Recognizing a strand of an archaeal oxidoreductase subunit

A tyrosine at the end of a β-strand marks the site considered here, on the gamma subunit of an archaeal 2-oxoacid:ferredoxin oxidoreductase. The partner is a 71-residue minibinder, and each set of edits is made on the best design so far. Nothing is measured in a laboratory: every structure and every outcome is a computed prediction.

Target sequence: MELLPITVQRTEIRFAGSGGQGLIKLGIILAEAAMLDGKNVVQTQSYGAEARGGASRSDVILSDDQIDFPSVTSLDVLLAMNQESYDKYIGLLKPHGIVIFDSSNVKPALIGGIYQYGAPFTKIALELGGKIYANIVALGYFVALTKLVSKENVLKVLRKRLPKDSISKNLEAFERGYRLGCTR

Starting binder: DDDDDDDDDDDGVTYTIRLSKANGRNIVDLILKSKGGRMAIVRMIVKEKVDASFARNILLKYRKEFLELLR

In silico complex, binder last:
């Protein structure tokens, strides 16, 4: 790369919820899809003995250019799958940042200067056979709403990483969330 | 709030650097493990050629930020 010191837009994303909601998996999927789209990526996952009932998170930083600071400091997009995560991280949103929340589990606060999008990811997942699909419904919504990564490459990663015995349901979950995100 | 009993003996963090490639991209994994069983993985996927020196410099420069991932 020859152009110095031109900085391409850095996008900072957090997926957050309780332990067991597959938030780390979403971060891995998003990072791989962004890699296939040709982006530079930093993906962060943390875990330990204290994951019971507390907020859990996975961070992704995307850029068309070099990522010279590999830690999230403020958020362009927060995906919050439960109330604790919403409450804990909503204050990190940048002005005009986006929060996407599972309206099945989250009551949003009245907050100016940000964009809030709720959809019933868990309720939709239950219609598909179980709460386990809620994260993928949310991912579909995220992709459609933000357009930060291509749908095609997310679908490629889903087919690669998800178990064959559940892939059909997970693809349906993604499409349900994606269609819903397109109507926003 | 002074909590001296916690931090001195718990800074035994193991740092592992793993370099790999996938889909024409260079991948750096920075893996942190604490004595307390907490673990963090920072994966950087970059277009540039990278080596262990690059990874070590990032780890050292942002050590405080990476340690926060273990809390």
């Amino acid at each position: 790369m020859e152009l110095l010191p031109i900085t391409v837009q850095r996008t900072e994303i957090r997926f957050a919820g309780s332990g067991g909601q597959g938030l780390i998996k979403l971060g891995i999927i998003l990072a791989e899809a962004a890699m296939l789209d040709g982006k530079n990526v930093v993906q962060t996952q943390s875990y330990g003995a204290e994951a019971r009932g507390g907020a859990s998170r996975s961070d992704v930083i995307l850029s068309d250019d070099q990522i010279d600071f590999p830690s999230v400091t403020s958020l362009d997009v927060l995906l919050a799958m439960n109330q604790e995560s919403y409450d804990k991280y909503i204050g990190l949103l940048k002005p005009h940042g986006i929060v996407i929340f599972d309206s099945s589990n989250v009551k949003p606060a009245l907050i100016g200067g940000i964009y809030q999008y709720g959809a019933p990811f868990t309720k939709i997942a239950l219609e598909l056979g179980g709460k386990i699909y809620a994260n993928i419904v949310a991912l579909g919504y995220f992709v459609a709403l933000t357009k930060l990564v291509s749908k095609e490459n997310v679908l490629k990663v889903l087919r690669k990483r998800l178990p064959k015995d559940s892939i059909s349901k997970n693809l349906e979950a993604f499409e349900r969330g994606y269609r819903l995100g397109c109507t926003r | 709030d002074d909590d001296d009993d916690d931090d001195d003996d718990d800074d035994g963090v193991t740092y592992t650097i793993r370099l790999s490639k996938a889909n024409g991209r260079n991948i750096v994994d920075l893996i942190l493990k604490s004595k307390g069983g907490r673990m963090a993985i920072v994966r950087m996927i970059v277009k540039e050629k990278v080596d262990a020196s690059f990874a070590r410099n990032i780890l050292l420069k942002y050590r405080k930020e990476f340690l926060e991932l273990l809390r």

In the starting model, the binder's third strand pairs with the target strand, with backbone hydrogen bonds joining binder M39, I41, R43 and I45 to target Y47, Q45, Q43 and V41, respectively. On one flank, binder N23 and R25 rest against the target helix that carries M35. On the other, the binder's helix lies along the target loop containing D68, F69 and P70.

Design 1. F66Y adds a hydroxyl to a ring in the binder's helix that rests on target P70. The edit is expected to weaken binding, although the call is uncertain. Y66 still meets P70, so the contacts do not explain the difference; there may be a cost to placing a polar group beside a nonpolar contact. The starting design is kept.

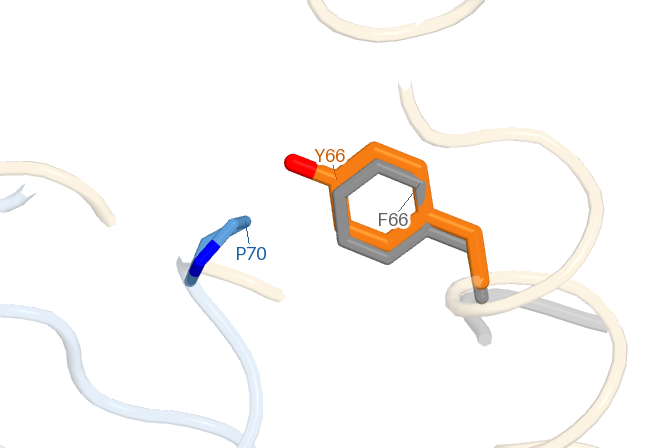
F66Y beside target P70, with the old side chain in gray, the new one in orange and the target in blue. In every panel, a dashed line is a polar contact in that particular model; the description keeps to bonds found in a majority of the models.

Design 2. A22M lengthens a side chain in the binder's first strand that only grazes target M35. Bearing this edit, the binder is predicted to bind more strongly. M22 lies against target E32 and M35, while binder R25 loses its packing against target G38. A flexible, nonpolar chain probably covers helix surface that alanine can hardly reach. A22M is carried forward.

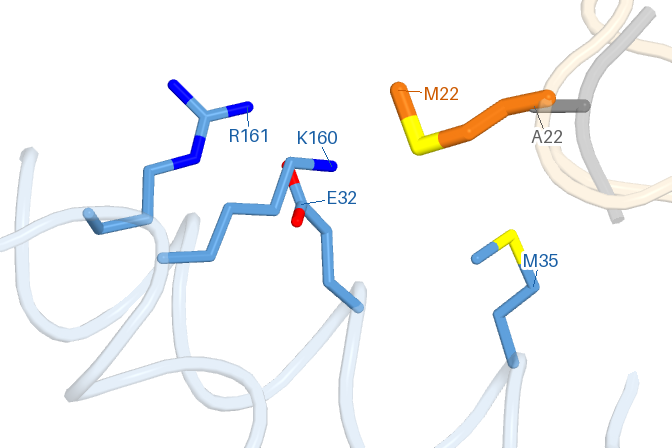
A22M with target E32, M35, K160 and R161.

Design 3. E65W replaces a glutamate in the binder's helix that leans on target F69. In comparison to the best design so far, this binder shows a loss of predicted affinity. W65 contacts target P70 and S71 and hydrogen-bonds to S71, but it leaves F69. The new contacts apparently fail to repay that loss or the cost of fitting a bulky ring, and E65 stays.

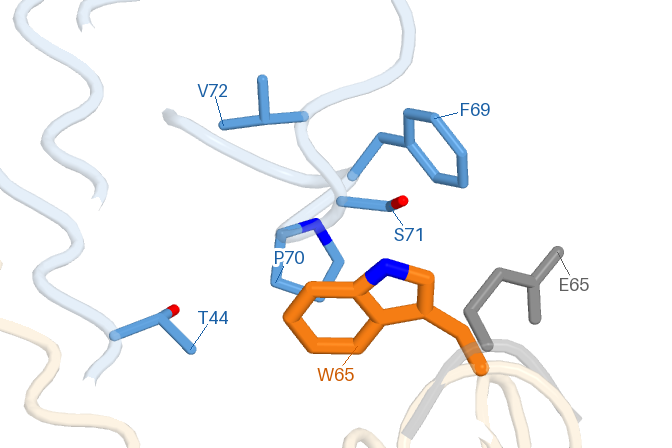
E65W with target T44, F69, P70, S71 and V72.

Design 4. M39E puts a charge in the binder's third strand, where methionine both pairs with the backbone of target Y47 and packs against that residue. Modelled binding deteriorates sharply, and the binder can no longer be placed reliably on the target. A likely reason is that methionine suits an aromatic neighbor, whereas a carboxylate prefers to remain in water. The edit is dropped.

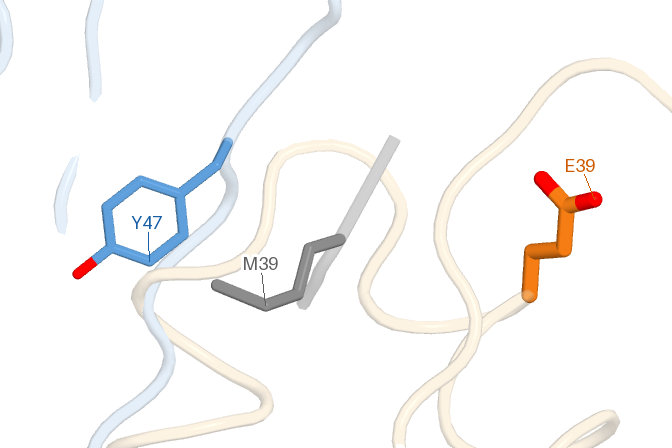
M39E laid onto the earlier design's pose, with target Y47.

Design 5. F54W enlarges a ring in the binder's helix that has no consistent contact with the target. The edit is expected to leave binding about as it is. Tryptophan finds no steady partner either, which probably explains the indifference. The best design so far keeps F54.

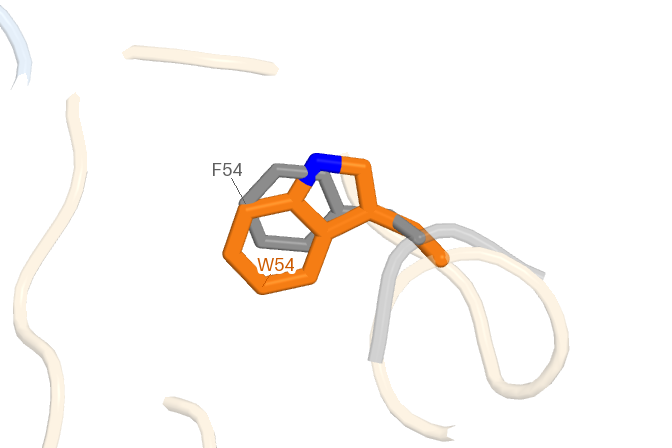
F54W, with no target residue close enough to be drawn.

Design 6. V46L extends a residue in the binder's third strand that brushes target N40. With leucine here, the binder is predicted to bind much less strongly. L46 still only brushes N40. Elsewhere, binder R43 and I45 gain packing against target Q43 and A31, respectively, and binder I41 loses it against target Y47. These changes suggest a shift along the paired strands, but they do not clearly account for so large a loss. The edit is set aside.

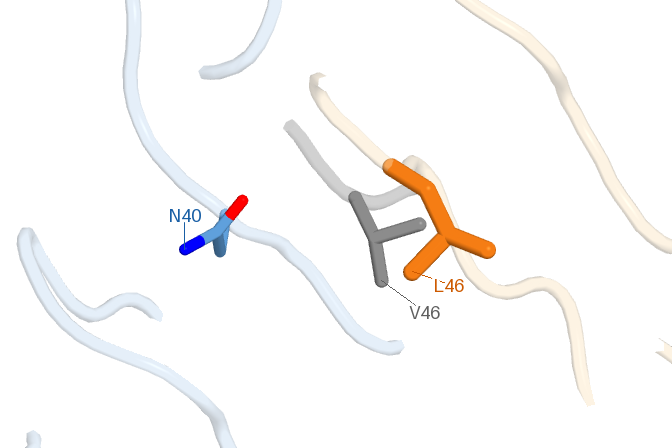
V46L with target N40.

Design 7. I41F/R43K alters the middle of the binder's pairing strand. I41 bonds to the backbone of target Q45 and packs against Q45 and Y47, while R43 bonds to the backbone of target Q43 and sits near the like charge of target R161. Relative to the best design so far, computed affinity falls steeply, and no dependable complex emerges. The rigid phenyl ring may crowd the pairing, and lysine leaves the charge repulsion unrelieved, but the two effects cannot be separated. Neither edit is kept.

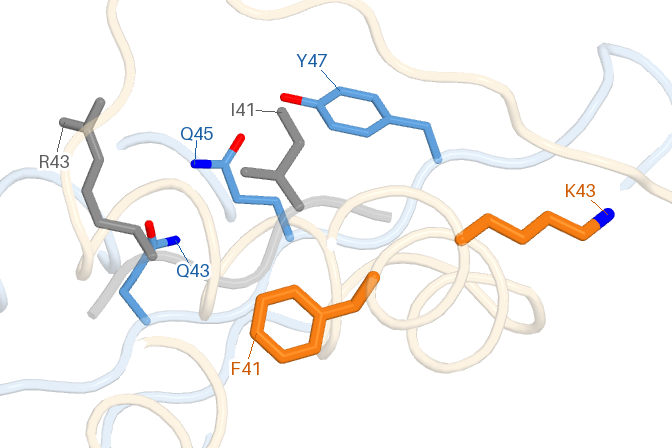
I41F/R43K laid onto the earlier design's pose, with target Q43, Q45 and Y47.

Design 8. R25L/G36L/R38Y/E65M makes several binder positions more hydrophobic. R25 rests on target M35 and hydrogen-bonds to N40 and to the backbone of M35 and K39. Binder G36 grazes target A49, R38 skims target Y47 through A49, and E65 leans on target F69. Predicted binding deteriorates greatly, leaving the binder's position unresolved. Leucine cannot replace the hydrogen bonds of an arginine side chain, and the loop may need glycine's flexibility, though any of the edits could be responsible. All are discarded.

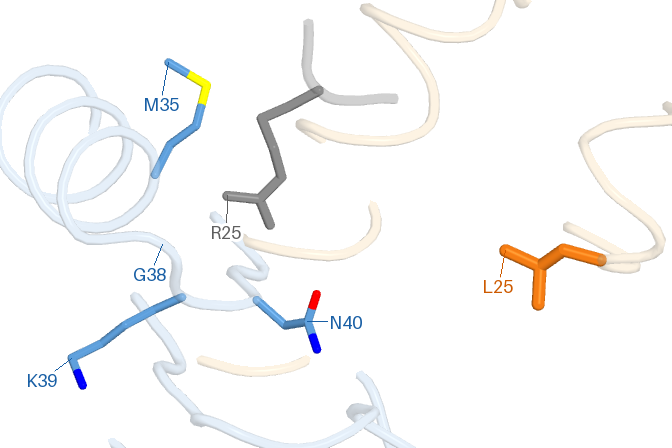
R25L laid onto the earlier design's pose, with target M35, G38, K39 and N40.

Design 9. R25H/V46L changes the binder arginine that hydrogen-bonds to target M35, K39 and N40, together with the valine that brushes N40. The pair is expected to improve binding. H25 retains the packing against M35 and the bond to the K39 backbone, and L46 now settles against target N40 and Q66. Binder R38, M44 and E65 also gain contacts with target A49, P70 and S71, respectively. Only R25H distinguishes this binder from design 6, so histidine turns the result around when leucine is present, perhaps because its shorter side chain frees room near N40. R25H is untested with valine at position 46. Both edits join A22M in the best design so far.

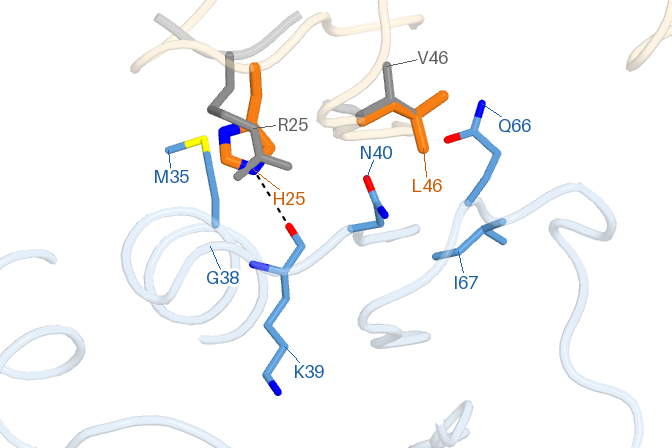
R25H/V46L with target M35, G38, K39, N40, Q66 and I67.

Design 10. I41V/M44A trims the binder's pairing strand, where I41 packs and pairs with target Q45 and M44 lies against target V42 and P70. Bearing these edits, the binder is predicted to bind far less strongly, and it adopts no convincing bound arrangement. The smaller side chains probably remove nonpolar packing that supports the backbone pairing, although the share of each is unknown. I41 and M44 stay.

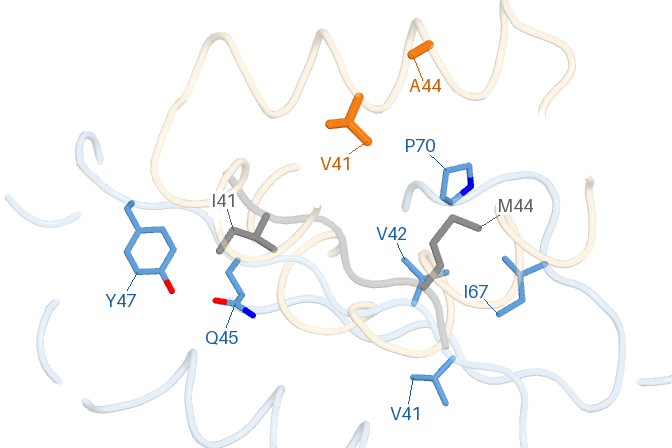
I41V/M44A laid onto the earlier design's pose, with target V41, V42, Q45, Y47, I67 and P70.

Design 11. M22S/H25E/M39Y/V42L reaches across the binder's sheet. M22 and H25 cover target M35, with H25 also bonded to the K39 backbone. Binder M39 pairs with target Y47, and binder V42 lightly touches target V42, Q43, T44 and P70. Against the best design so far, this binder shows a large loss of predicted affinity, with no trustworthy structure from which to read contacts. Poorer cover for M35 and crowding near Y47 are both plausible causes. None of the edits is retained.

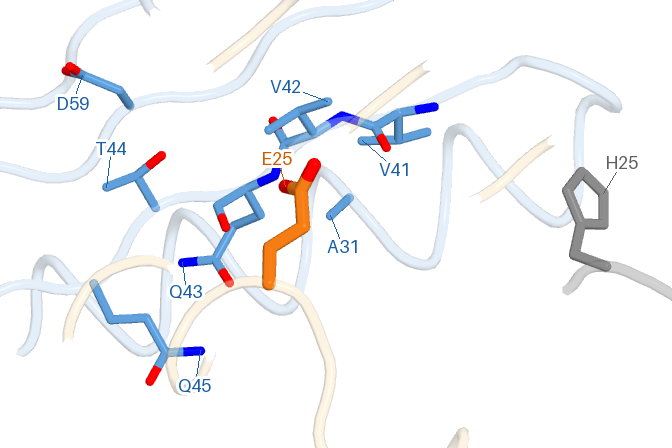
H25E laid onto the earlier design's pose, with target A31, V41, V42, Q43, T44, Q45 and D59.

Design 12. E65D/L69V shortens side chains in the binder's helix, where E65 meets target F69 and S71 and L69 meets target T44. Computed binding deteriorates severely, and the binder has no clear placement. Each edit preserves chemical character, which suggests that reach matters at one or both positions. Aspartate and valine are also poorer helix formers than the residues they replace. The pair is dropped.

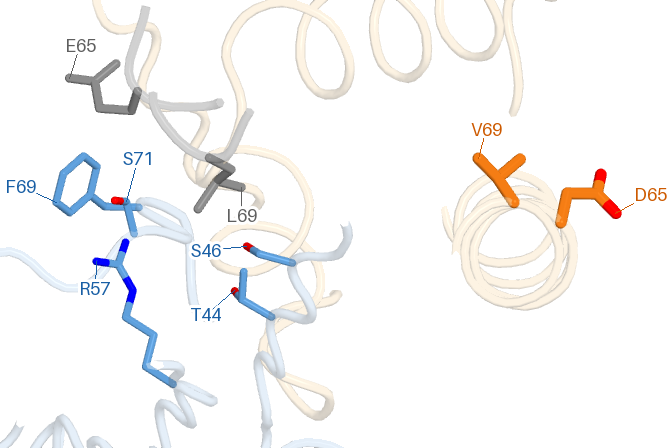
E65D/L69V laid onto the earlier design's pose, with target T44, S46, R57, F69 and S71.

Design 13. E48K reverses the charge of a binder loop residue that has only glancing contact with target Q66. The edit is expected to weaken binding greatly, and it yields no reliable complex. So slight a contact does not explain the result; the glutamate may instead help to stabilize the binder's own loop. E48 stays.

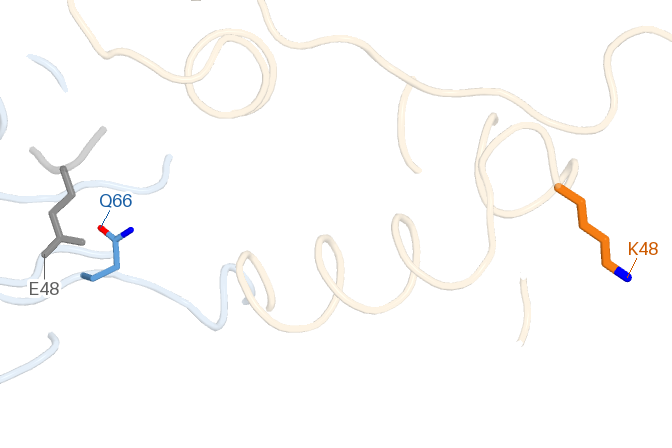
E48K laid onto the earlier design's pose, with target Q66.

Design 14. I45A/L46D/F66R/L69M edits both strand and helix. Binder I45 packs against target A31, M35 and V41, L46 against N40 and Q66, F66 against P70, and L69 against T44. With these edits, the binder is modelled as binding much less strongly. A45 keeps its backbone bond to V41 but packs only against M35, D46 merely skims the target, and R66 has no steady partner. M69 adds contacts with target P70, S71 and S46, while binder N23, K47 and Y62 lose interactions. The loss of nonpolar packing probably outweighs anything methionine offers, and the set is rejected.

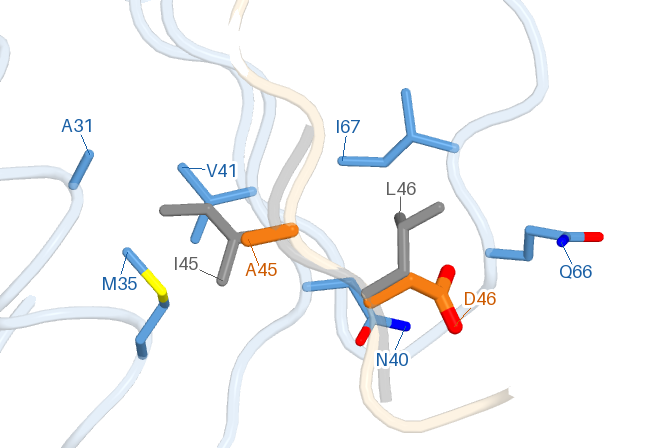
I45A/L46D with target A31, M35, N40, V41, Q66 and I67.

Design 15. A40N/F54Y adds polar groups at marginal contacts: binder A40 grazes target Q45, and F54 now grazes target I67. In comparison to the best design so far, the binder shows a loss of computed affinity. Its new asparagine packs against target S46 and hydrogen-bonds to it, and Y54 brushes target Q66. However, binder E65 loses target S71 and L69 loses target T44, so the local gain may come at the expense of the helix's fit. Neither edit is carried forward.

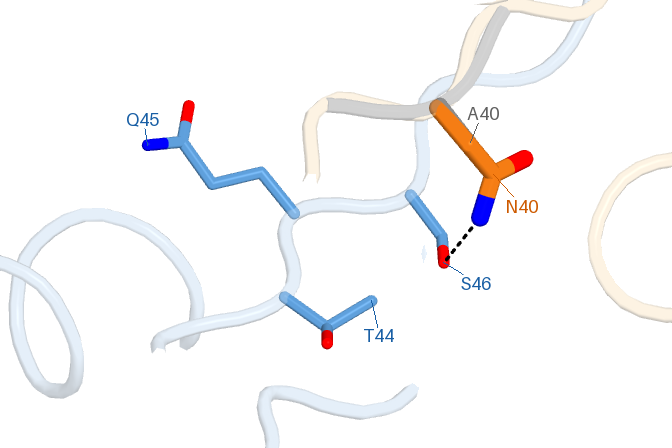
A40N with target T44, Q45 and S46.

Design 16. R38H/F54W/K61R/Y62D changes the start of the binder's pairing strand and part of its helix. R38 rests on target A49, F54 grazes target I67, and K61 has no steady contact. Y62 lies across target D68, F69 and P70 and bonds to the D68 backbone. Predicted binding improves over the best design so far. H38 fits against target G48 and A49 and hydrogen-bonds to the A49 backbone. W54 reaches D68, R61 takes over the bond to its backbone, and D62 retains contact with F69. Binder R43 is no longer close to target R161, although L46 loses its packing against target N40. The gain may come from sharing the tyrosine's role along the helix while securing the strand's end. No single edit can be credited, and F54W alone makes little difference in design 5. All four are kept.

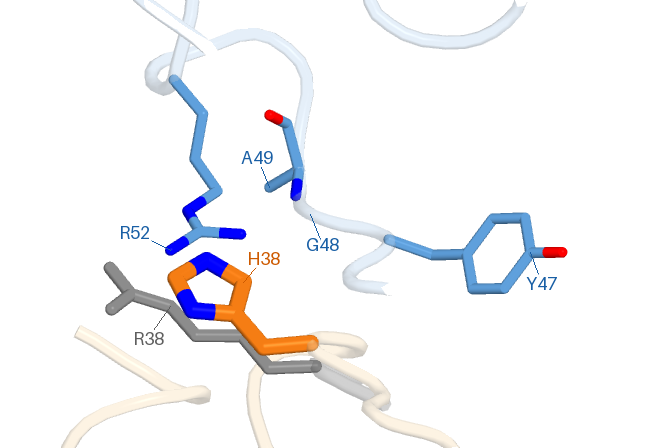
R38H with target Y47, G48, A49 and R52.

The best design overall is design 16, which carries A22M/R25H/R38H/V46L/F54W/K61R/Y62D. It is predicted to bind far better than the starting binder, and its interface is modelled with confidence.

Final binder: DDDDDDDDDDDGVTYTIRLSKMNGHNIVDLILKSKGGHMAIVRMILKEKVDASWARNILLRDRKEFLELLR

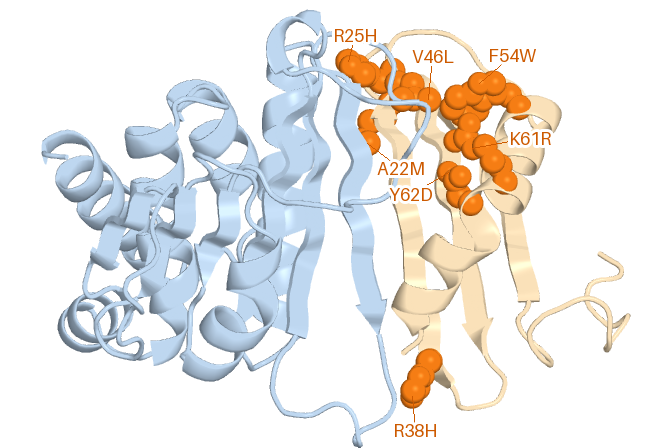
The final complex, with the target in pale blue, the binder in pale orange and side chains that differ from the start as orange spheres.

The predictions favor a binder strand that pairs with target V41 through Y47 and supports that pairing with substantial nonpolar side chains: M39, I41, M44 and I45. Around target M35 and K39, they favor methionine at binder position 22 and a compact hydrogen-bonding histidine at 25, with leucine at 46 favored only in that histidine's company. At the strand's other end, the best combination places binder H38 against target G48 and A49. Along target D68 through S71, it offers hydrophobic packing from W54, I58 and F66, a hydrogen bond from R61, and contacts from D62 and the longer E65, while L69 covers target T44.

The predictions disfavor glutamate at binder position 39, lysine at 48, tryptophan at 65 and probably tyrosine at 66. They also disfavor combinations that shorten the packing side chains of the strand or helix, and new hydrogen bonds that come at the cost of existing packing.